How can a small protein get a hold on a surface that is oily in the middle and polar at the rim? The target, a Roadblock/LAMTOR2 domain-containing protein from Methanoregulaceae, offers a helical face of alanines, small hydroxyl groups and a few bulky nonpolar side chains, bordered by acids and bases. A partner has to suit both kinds of chemistry.

Target sequence: MLKEKIKGYIERIKRIEGILDCALISRDGIMLGKSWEGEFNEPWLAAMCATLFASAESTSAILKLQPPDAVSIMIREKTIMVLGAGEKLLIVAIIGNAGTAAPGIPQLEGLAREIGGSF

Starting minibinder, 69 residues: GITPREFLFMQFAIYDGLMKDDKLDKDQKRKIFKDFKRIANAFFNNFDIDEETKELYRRLKKEFEEILQ

All structures and outcomes here are computational predictions, and none comes from an assay. Each candidate makes one or more swaps in the binder and is compared with the parent sequence, the best design up to that point.

What does p.Ile2Leu + p.Tyr15Pro + p.Ala42Glu do to the starting design? Prediction: the candidate is far inferior by the score and has no reliable placement on the target. In the parent, Ile2 grazes target Trp44, Tyr15 hydrogen-bonds to target Ser58, and Ala42 makes a backbone-to-backbone hydrogen bond with target Asp28. Proline may disrupt the first helix, and glutamate may be repelled by Asp28, but the swaps cannot be judged separately.

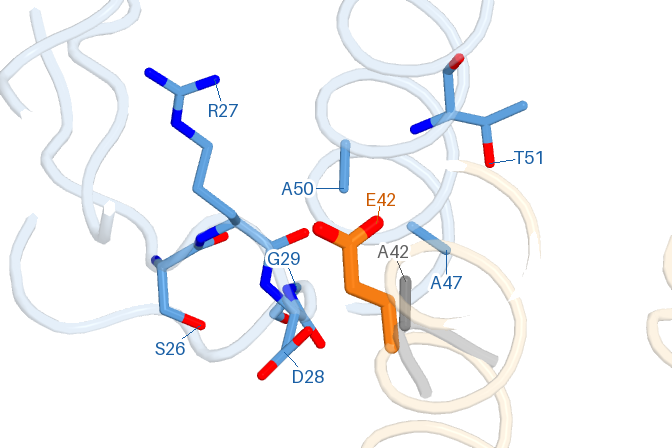
Binder p.Ala42Glu, laid onto the earlier pose near target Arg27, Asp28 and Gly29, with the old side chain gray, the new one orange and target residues blue. In every panel, a dashed line is a polar contact in that particular model; the description keeps to bonds found in a majority of the models.

How does p.Ile39Leu + p.Ala42Val + p.Asn45Lys, all in the second helix, compare? Prediction: it is inferior by a wide margin, with an uncertain pose. The parent's Ile39 rests against target Thr51 and Ala54, while its Asn45 hydrogen-bonds to the backbone of target Asp28. Leucine changes the shape, lysine removes an amide, and valine adds bulk where the backbones meet. Any of these could spoil a close fit.

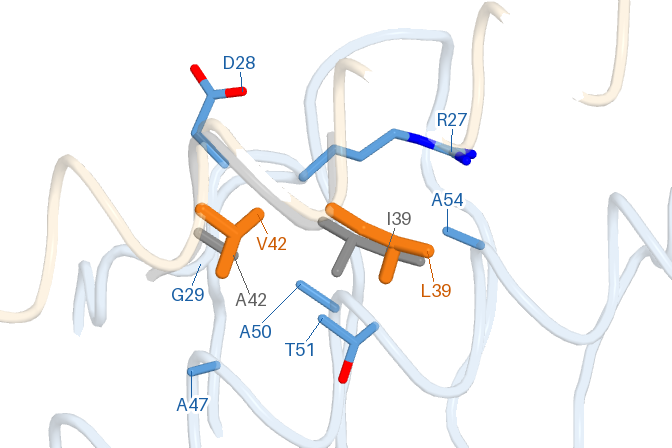
Binder p.Ala42Val and p.Ile39Leu near target Asp28, Thr51 and Ala54.

What follows from p.Asp35Gln alone? Prediction: the candidate is superior by the score and becomes the parent sequence. Binder Asp35 hydrogen-bonds to target Ser58 but holds its negative charge close to target Glu57. Gln35 gives up the Ser58 hydrogen bonds, still lies against Ala54 and Ser58, and hydrogen-bonds to Glu57. The likely benefit is that a neutral amide turns a repelling neighbour into a partner.

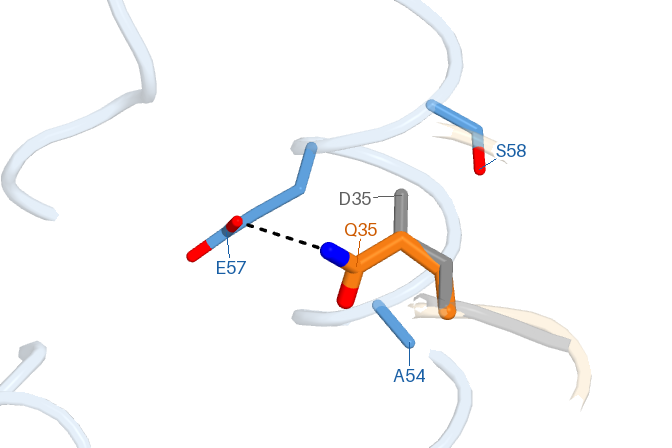
Binder p.Asp35Gln with target Ala54, Glu57 and Ser58.

What about p.Phe47Ser, in the loop after the second helix? Prediction: by the score it is far inferior, and no dependable pose emerges. Binder Phe47 lies against the rings of target Pro43 and Trp44. Small, polar serine cannot cover that surface, so this lone swap suggests that the aromatic contact helps anchor the binder.

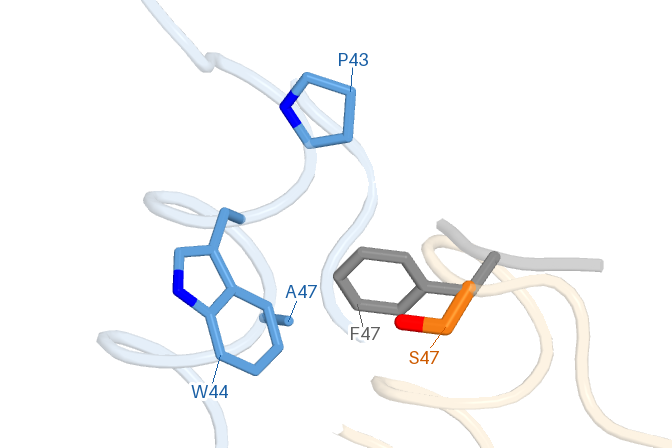
Binder p.Phe47Ser with target Pro43, Trp44 and Ala47.

How does the first helix take p.Phe9Arg + p.Gln11Glu + p.Ile14Lys? Prediction: this candidate is superior, and all three swaps carry forward. Binder position 9 has no lasting target contact before or after. Glu11 brushes target Thr51, as glutamine did, and now Ser55, which Lys14 also grazes. Such light contacts explain little. Replacing two oily side chains with charged ones may suit solvent exposure, though no single swap can claim the gain.

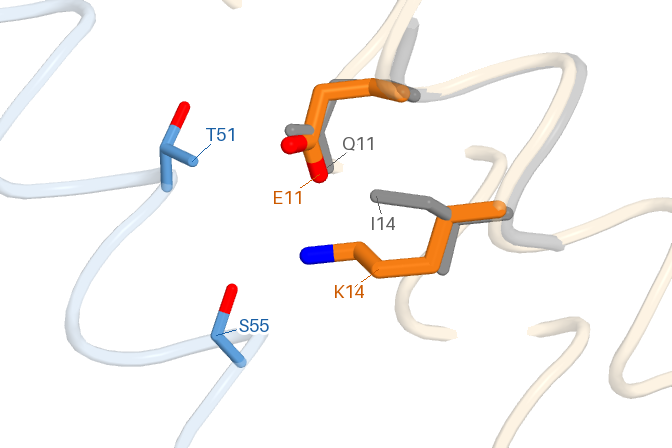
Binder p.Gln11Glu and p.Ile14Lys with target Thr51 and Ser55.

Where does p.Gln28Trp, early in the second helix, leave the design? Prediction: it is far inferior by the score, without a trustworthy pose. Binder Gln28 hydrogen-bonds to the backbone of target Ala61 and Ile62 and leans on Lys64. A rigid indole probably cannot reproduce the slim amide's bonds, and it may not fit the space.

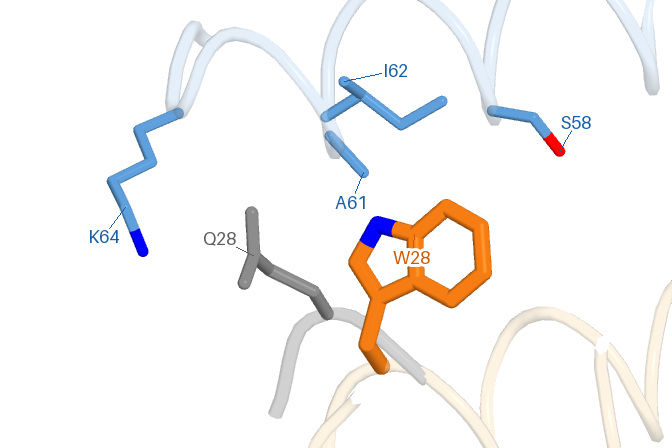
Binder p.Gln28Trp with target Ala61, Ile62 and Lys64.

What comes of p.Gln35Met + p.Phe43Thr + p.Phe47His? Prediction: the result is greatly inferior, and the binder's position is unresolved. Methionine cannot donate the hydrogen bond that Gln35 gives target Glu57. Binder Phe43 covers target Trp44 and Ala47, so replacing both phenylalanines with smaller, more polar residues plausibly strips that patch as well.

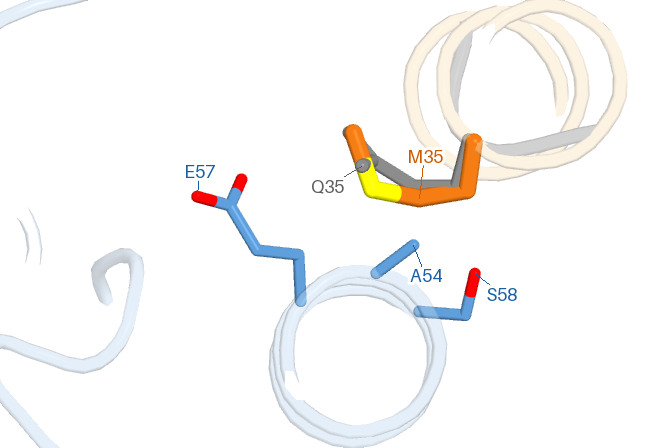
Binder p.Gln35Met, laid onto the earlier pose beside target Ala54, Glu57 and Ser58.

And p.Gln35Arg + p.Phe43Val? Prediction: the score marks it as far inferior, with no settled pose. Arginine could in principle pair with target Glu57, but it is much bulkier than glutamine. Valine stays nonpolar yet has less reach toward target Trp44 than Phe43. Either change could be responsible.

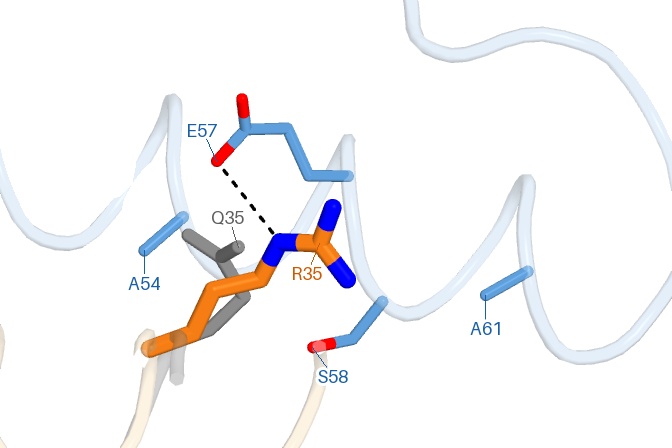
Binder p.Gln35Arg with target Ala54, Glu57, Ser58 and Ala61.

What is the effect of p.Glu11Gln + p.Lys34Arg? Prediction: the pair is far inferior by the score. Binder Lys34 forms a salt bridge with target Glu87, whereas Arg34, despite the same charge, finds no stable contact. Returning position 11 to glutamine keeps a faint touch on target Thr51 and loses that on Ser55. The missing bridge is a plausible cause, but it is not tested alone.

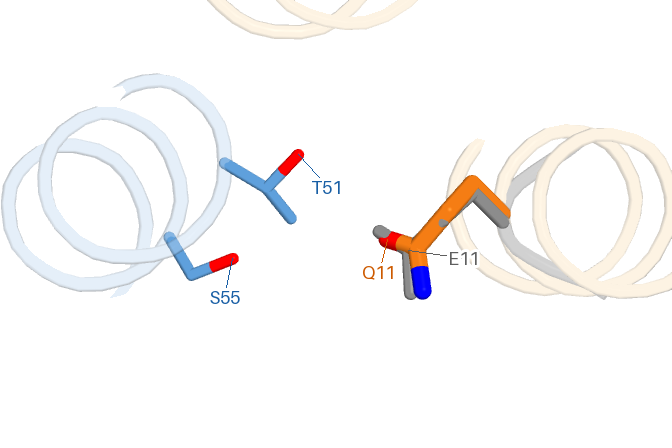
Binder p.Glu11Gln with target Thr51 and Ser55.

How does p.Gln35Lys fare by itself? Prediction: it is inferior, and by a lot. Lys35 makes a salt bridge with target Glu57 and still meets Ala54, but leaves Ser58. Binder Phe43 and Phe47 gain contacts with target Met48 and Ala47, respectively. Perhaps glutamine's fit across all three neighbours matters more than an ion pair, which must pay for shedding water.

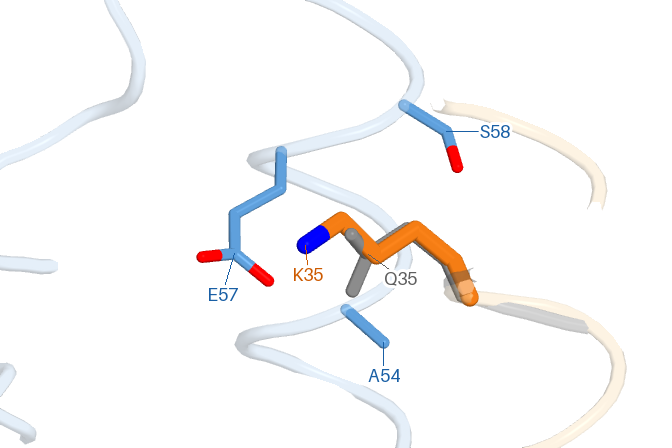
Binder p.Gln35Lys with target Ala54, Glu57 and Ser58.

What happens with p.Leu56Glu, in the third helix? Prediction: it is about level with the parent by the score and is not kept. Neither leucine nor glutamate makes sustained contact with the target here, which fits the lack of change.

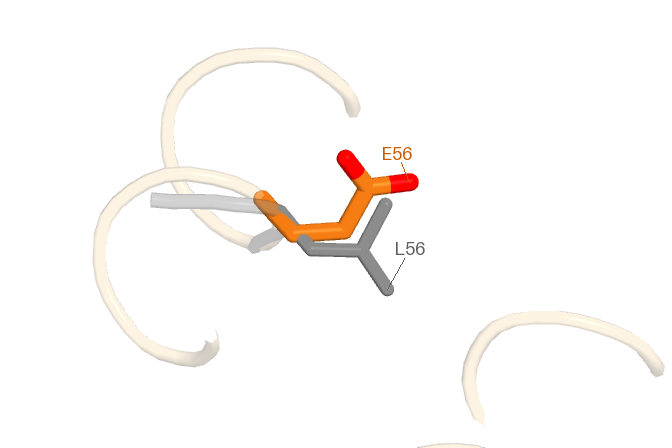
Binder p.Leu56Glu, with no target residue close enough to draw.

What does p.Ala13Lys + p.Lys14Leu + p.Gln35Gly bring? Prediction: a far inferior candidate. Binder position 13 stays out of contact, and Leu14 loses the light touch on target Ser55. Gly35 only grazes target Ala54, abandoning Glu57 and Ser58. That is the largest visible loss, and glycine can also loosen a helix, but the other swaps may contribute.

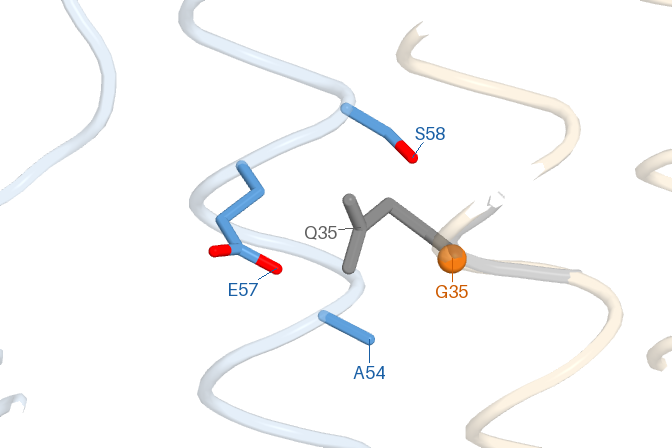
Binder p.Gln35Gly with target Ala54, Glu57 and Ser58.

How does p.Lys14Arg + p.Phe47Pro measure up? Prediction: it is far inferior by the score and cannot be placed with confidence. Arginine preserves the charge at a marginal contact with target Ser55. Proline removes the aromatic ring from target Pro43 and Trp44 and constrains the binder's loop. Given the serine result at position 47, proline is the likelier cause.

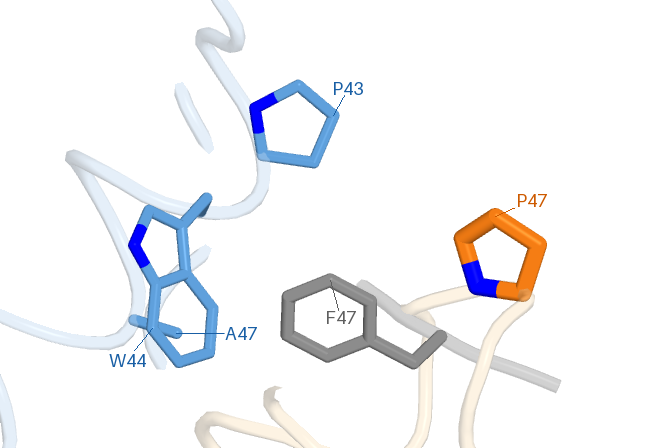
Binder p.Phe47Pro with target Pro43, Trp44 and Ala47.

What of p.Lys34Ala + p.Ala42Ser + p.Phe47Tyr? Prediction: this set is heavily inferior, its pose undetermined. Alanine cannot bridge to target Glu87, serine adds a hydroxyl beside the backbone bond to target Asp28, and tyrosine adds one to the ring facing target Pro43 and Trp44. With three contacts altered, the result cannot tell us whether tyrosine alone would be tolerated.

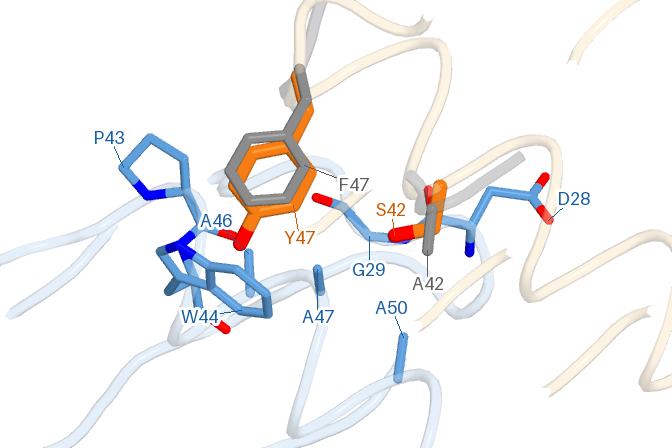
Binder p.Ala42Ser and p.Phe47Tyr, laid onto the earlier pose near target Asp28, Gly29, Pro43 and Trp44.

What does the score make of p.Asp22Pro, between the first two helices? Prediction: it is roughly equivalent, and the parent stays. Neither residue holds a contact with the target, and this binder loop appears to accommodate proline's restricted backbone.

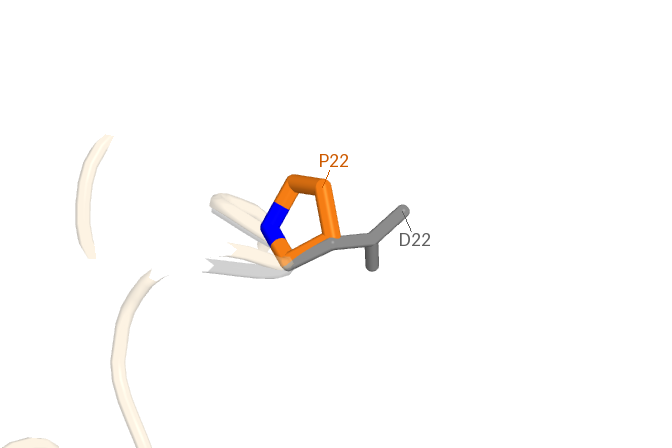
Binder p.Asp22Pro, with no target residue near enough to show.

How does p.Pro4Asp + p.Ile32Lys turn out? Prediction: by the score, it is far inferior. Asp4 still lies against target Trp44, though it brings charge to a nonpolar ring. Lys32 hydrogen-bonds to target Ser58, where isoleucine made a nonpolar contact. Binder Gln35 also gains a bond to Ser58 and both nearby phenylalanines, 43 and 47, add contacts, but Tyr15 loses Ser58 and Asp25 loses its salt bridge with target Lys64. The rearrangement seems to cost more than it returns.

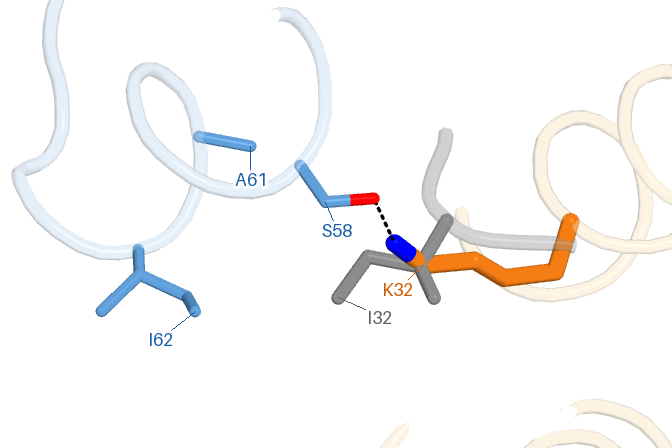
Binder p.Ile32Lys with target Ser58, Ala61 and Ile62.

What results from p.Met10Gly + p.Leu56Glu? Prediction: the candidate is superior by the score and becomes the parent sequence. Neither binder position has a persistent target contact before or after, so the contacts offer no explanation. Since p.Leu56Glu alone made little difference, the gain seems to need Gly10, by itself or together with Glu56.

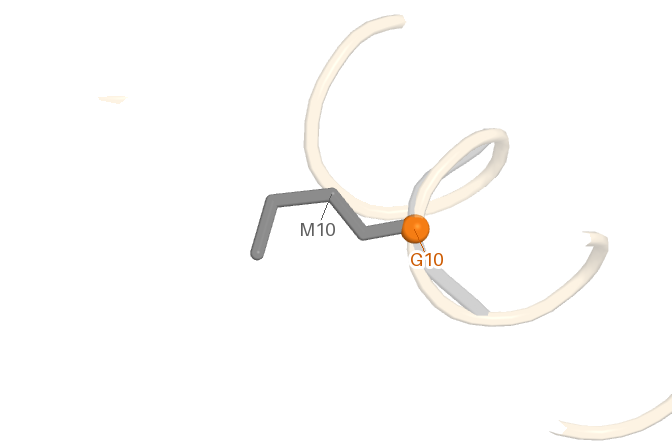
Binder p.Met10Gly, with no target residue within drawing range.

Where does p.Gln35Ser + p.Asn41Leu + p.Ala42Tyr stand? Prediction: it is far inferior, and no convincing pose is found. Serine is probably too short to reach target Glu57 as glutamine does. Leucine puts an oily group where Asn41 meets target Asp28, and tyrosine may crowd the backbone bond at position 42. Their shares in the loss are unknown.

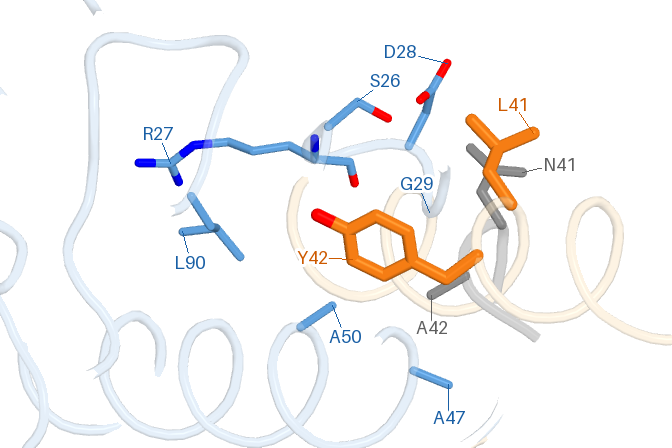
Binder p.Ala42Tyr and p.Asn41Leu near target Arg27, Asp28, Gly29 and Ala47.

What does p.Glu11Gly + p.Tyr15Phe + p.Arg38His do? Prediction: it comes out far inferior by the score. Gly11 loses its faint contacts, and Phe15, lacking a hydroxyl, only skims target Ser58. Binder Arg38, although close to the like charge of target Arg27, forms salt bridges with Glu57 and Glu87. His38 stays against Arg27 and hydrogen-bonds to target Asp28 but makes neither bridge. Added contacts from binder Phe43 and Phe47 apparently do not offset these combined losses.

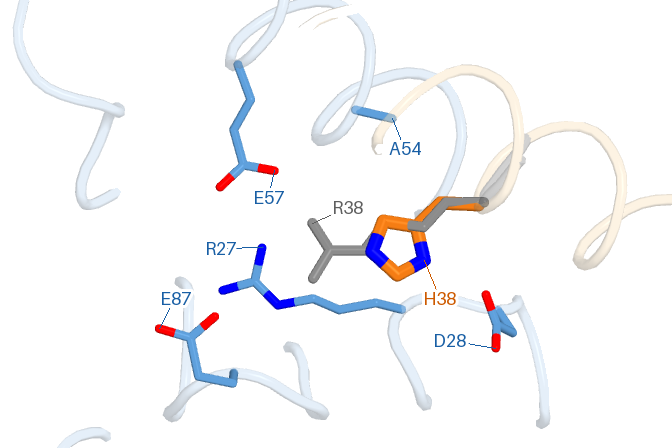
Binder p.Arg38His with target Arg27, Asp28, Glu57 and Glu87.

The best design overall carries p.Phe9Arg + p.Met10Gly + p.Gln11Glu + p.Ile14Lys + p.Asp35Gln + p.Leu56Glu. It is far superior to the start by the score, and its interface is predicted with confidence.

Final sequence: GITPREFLRGEFAKYDGLMKDDKLDKDQKRKIFKQFKRIANAFFNNFDIDEETKEEYRRLKKEFEEILQ

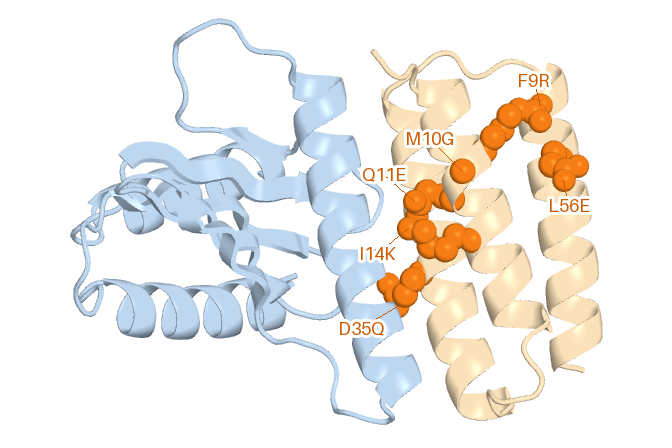
The whole final complex, with the target pale blue, the binder pale orange and side chains that differ from the start as orange spheres.

So what does this target want? The predictions favor nonpolar cover over the target's Pro43, Trp44, Ala47, Met48, Thr51 and Ala54, supplied by binder Pro4, Phe7, Ile39, Phe43 and Phe47. They also favor neutral amides in the binder: Gln35 beside target Glu57 and Ser58, and Gln28 at the backbone of target Ala61 and Ile62. Positions 28, 35 and 47 have the clearest support, because single swaps test them.

On less direct evidence, the predictions favor keeping binder Lys34 and Arg38 opposite the target's glutamates, Asp25 opposite Lys64, and Tyr15 and Ile32 around Ser58. A small Ala42, with Asn41, Asn45 and Asn46 nearby, appears to suit the target's Asp28 and Gly29 loop. The choices to avoid are aspartate or lysine at binder position 35, tryptophan at 28 and a small polar residue at 47, and probably extra bulk at 42 or loss of the ring at 43. An added contact, even a salt bridge, does not guarantee stronger predicted binding.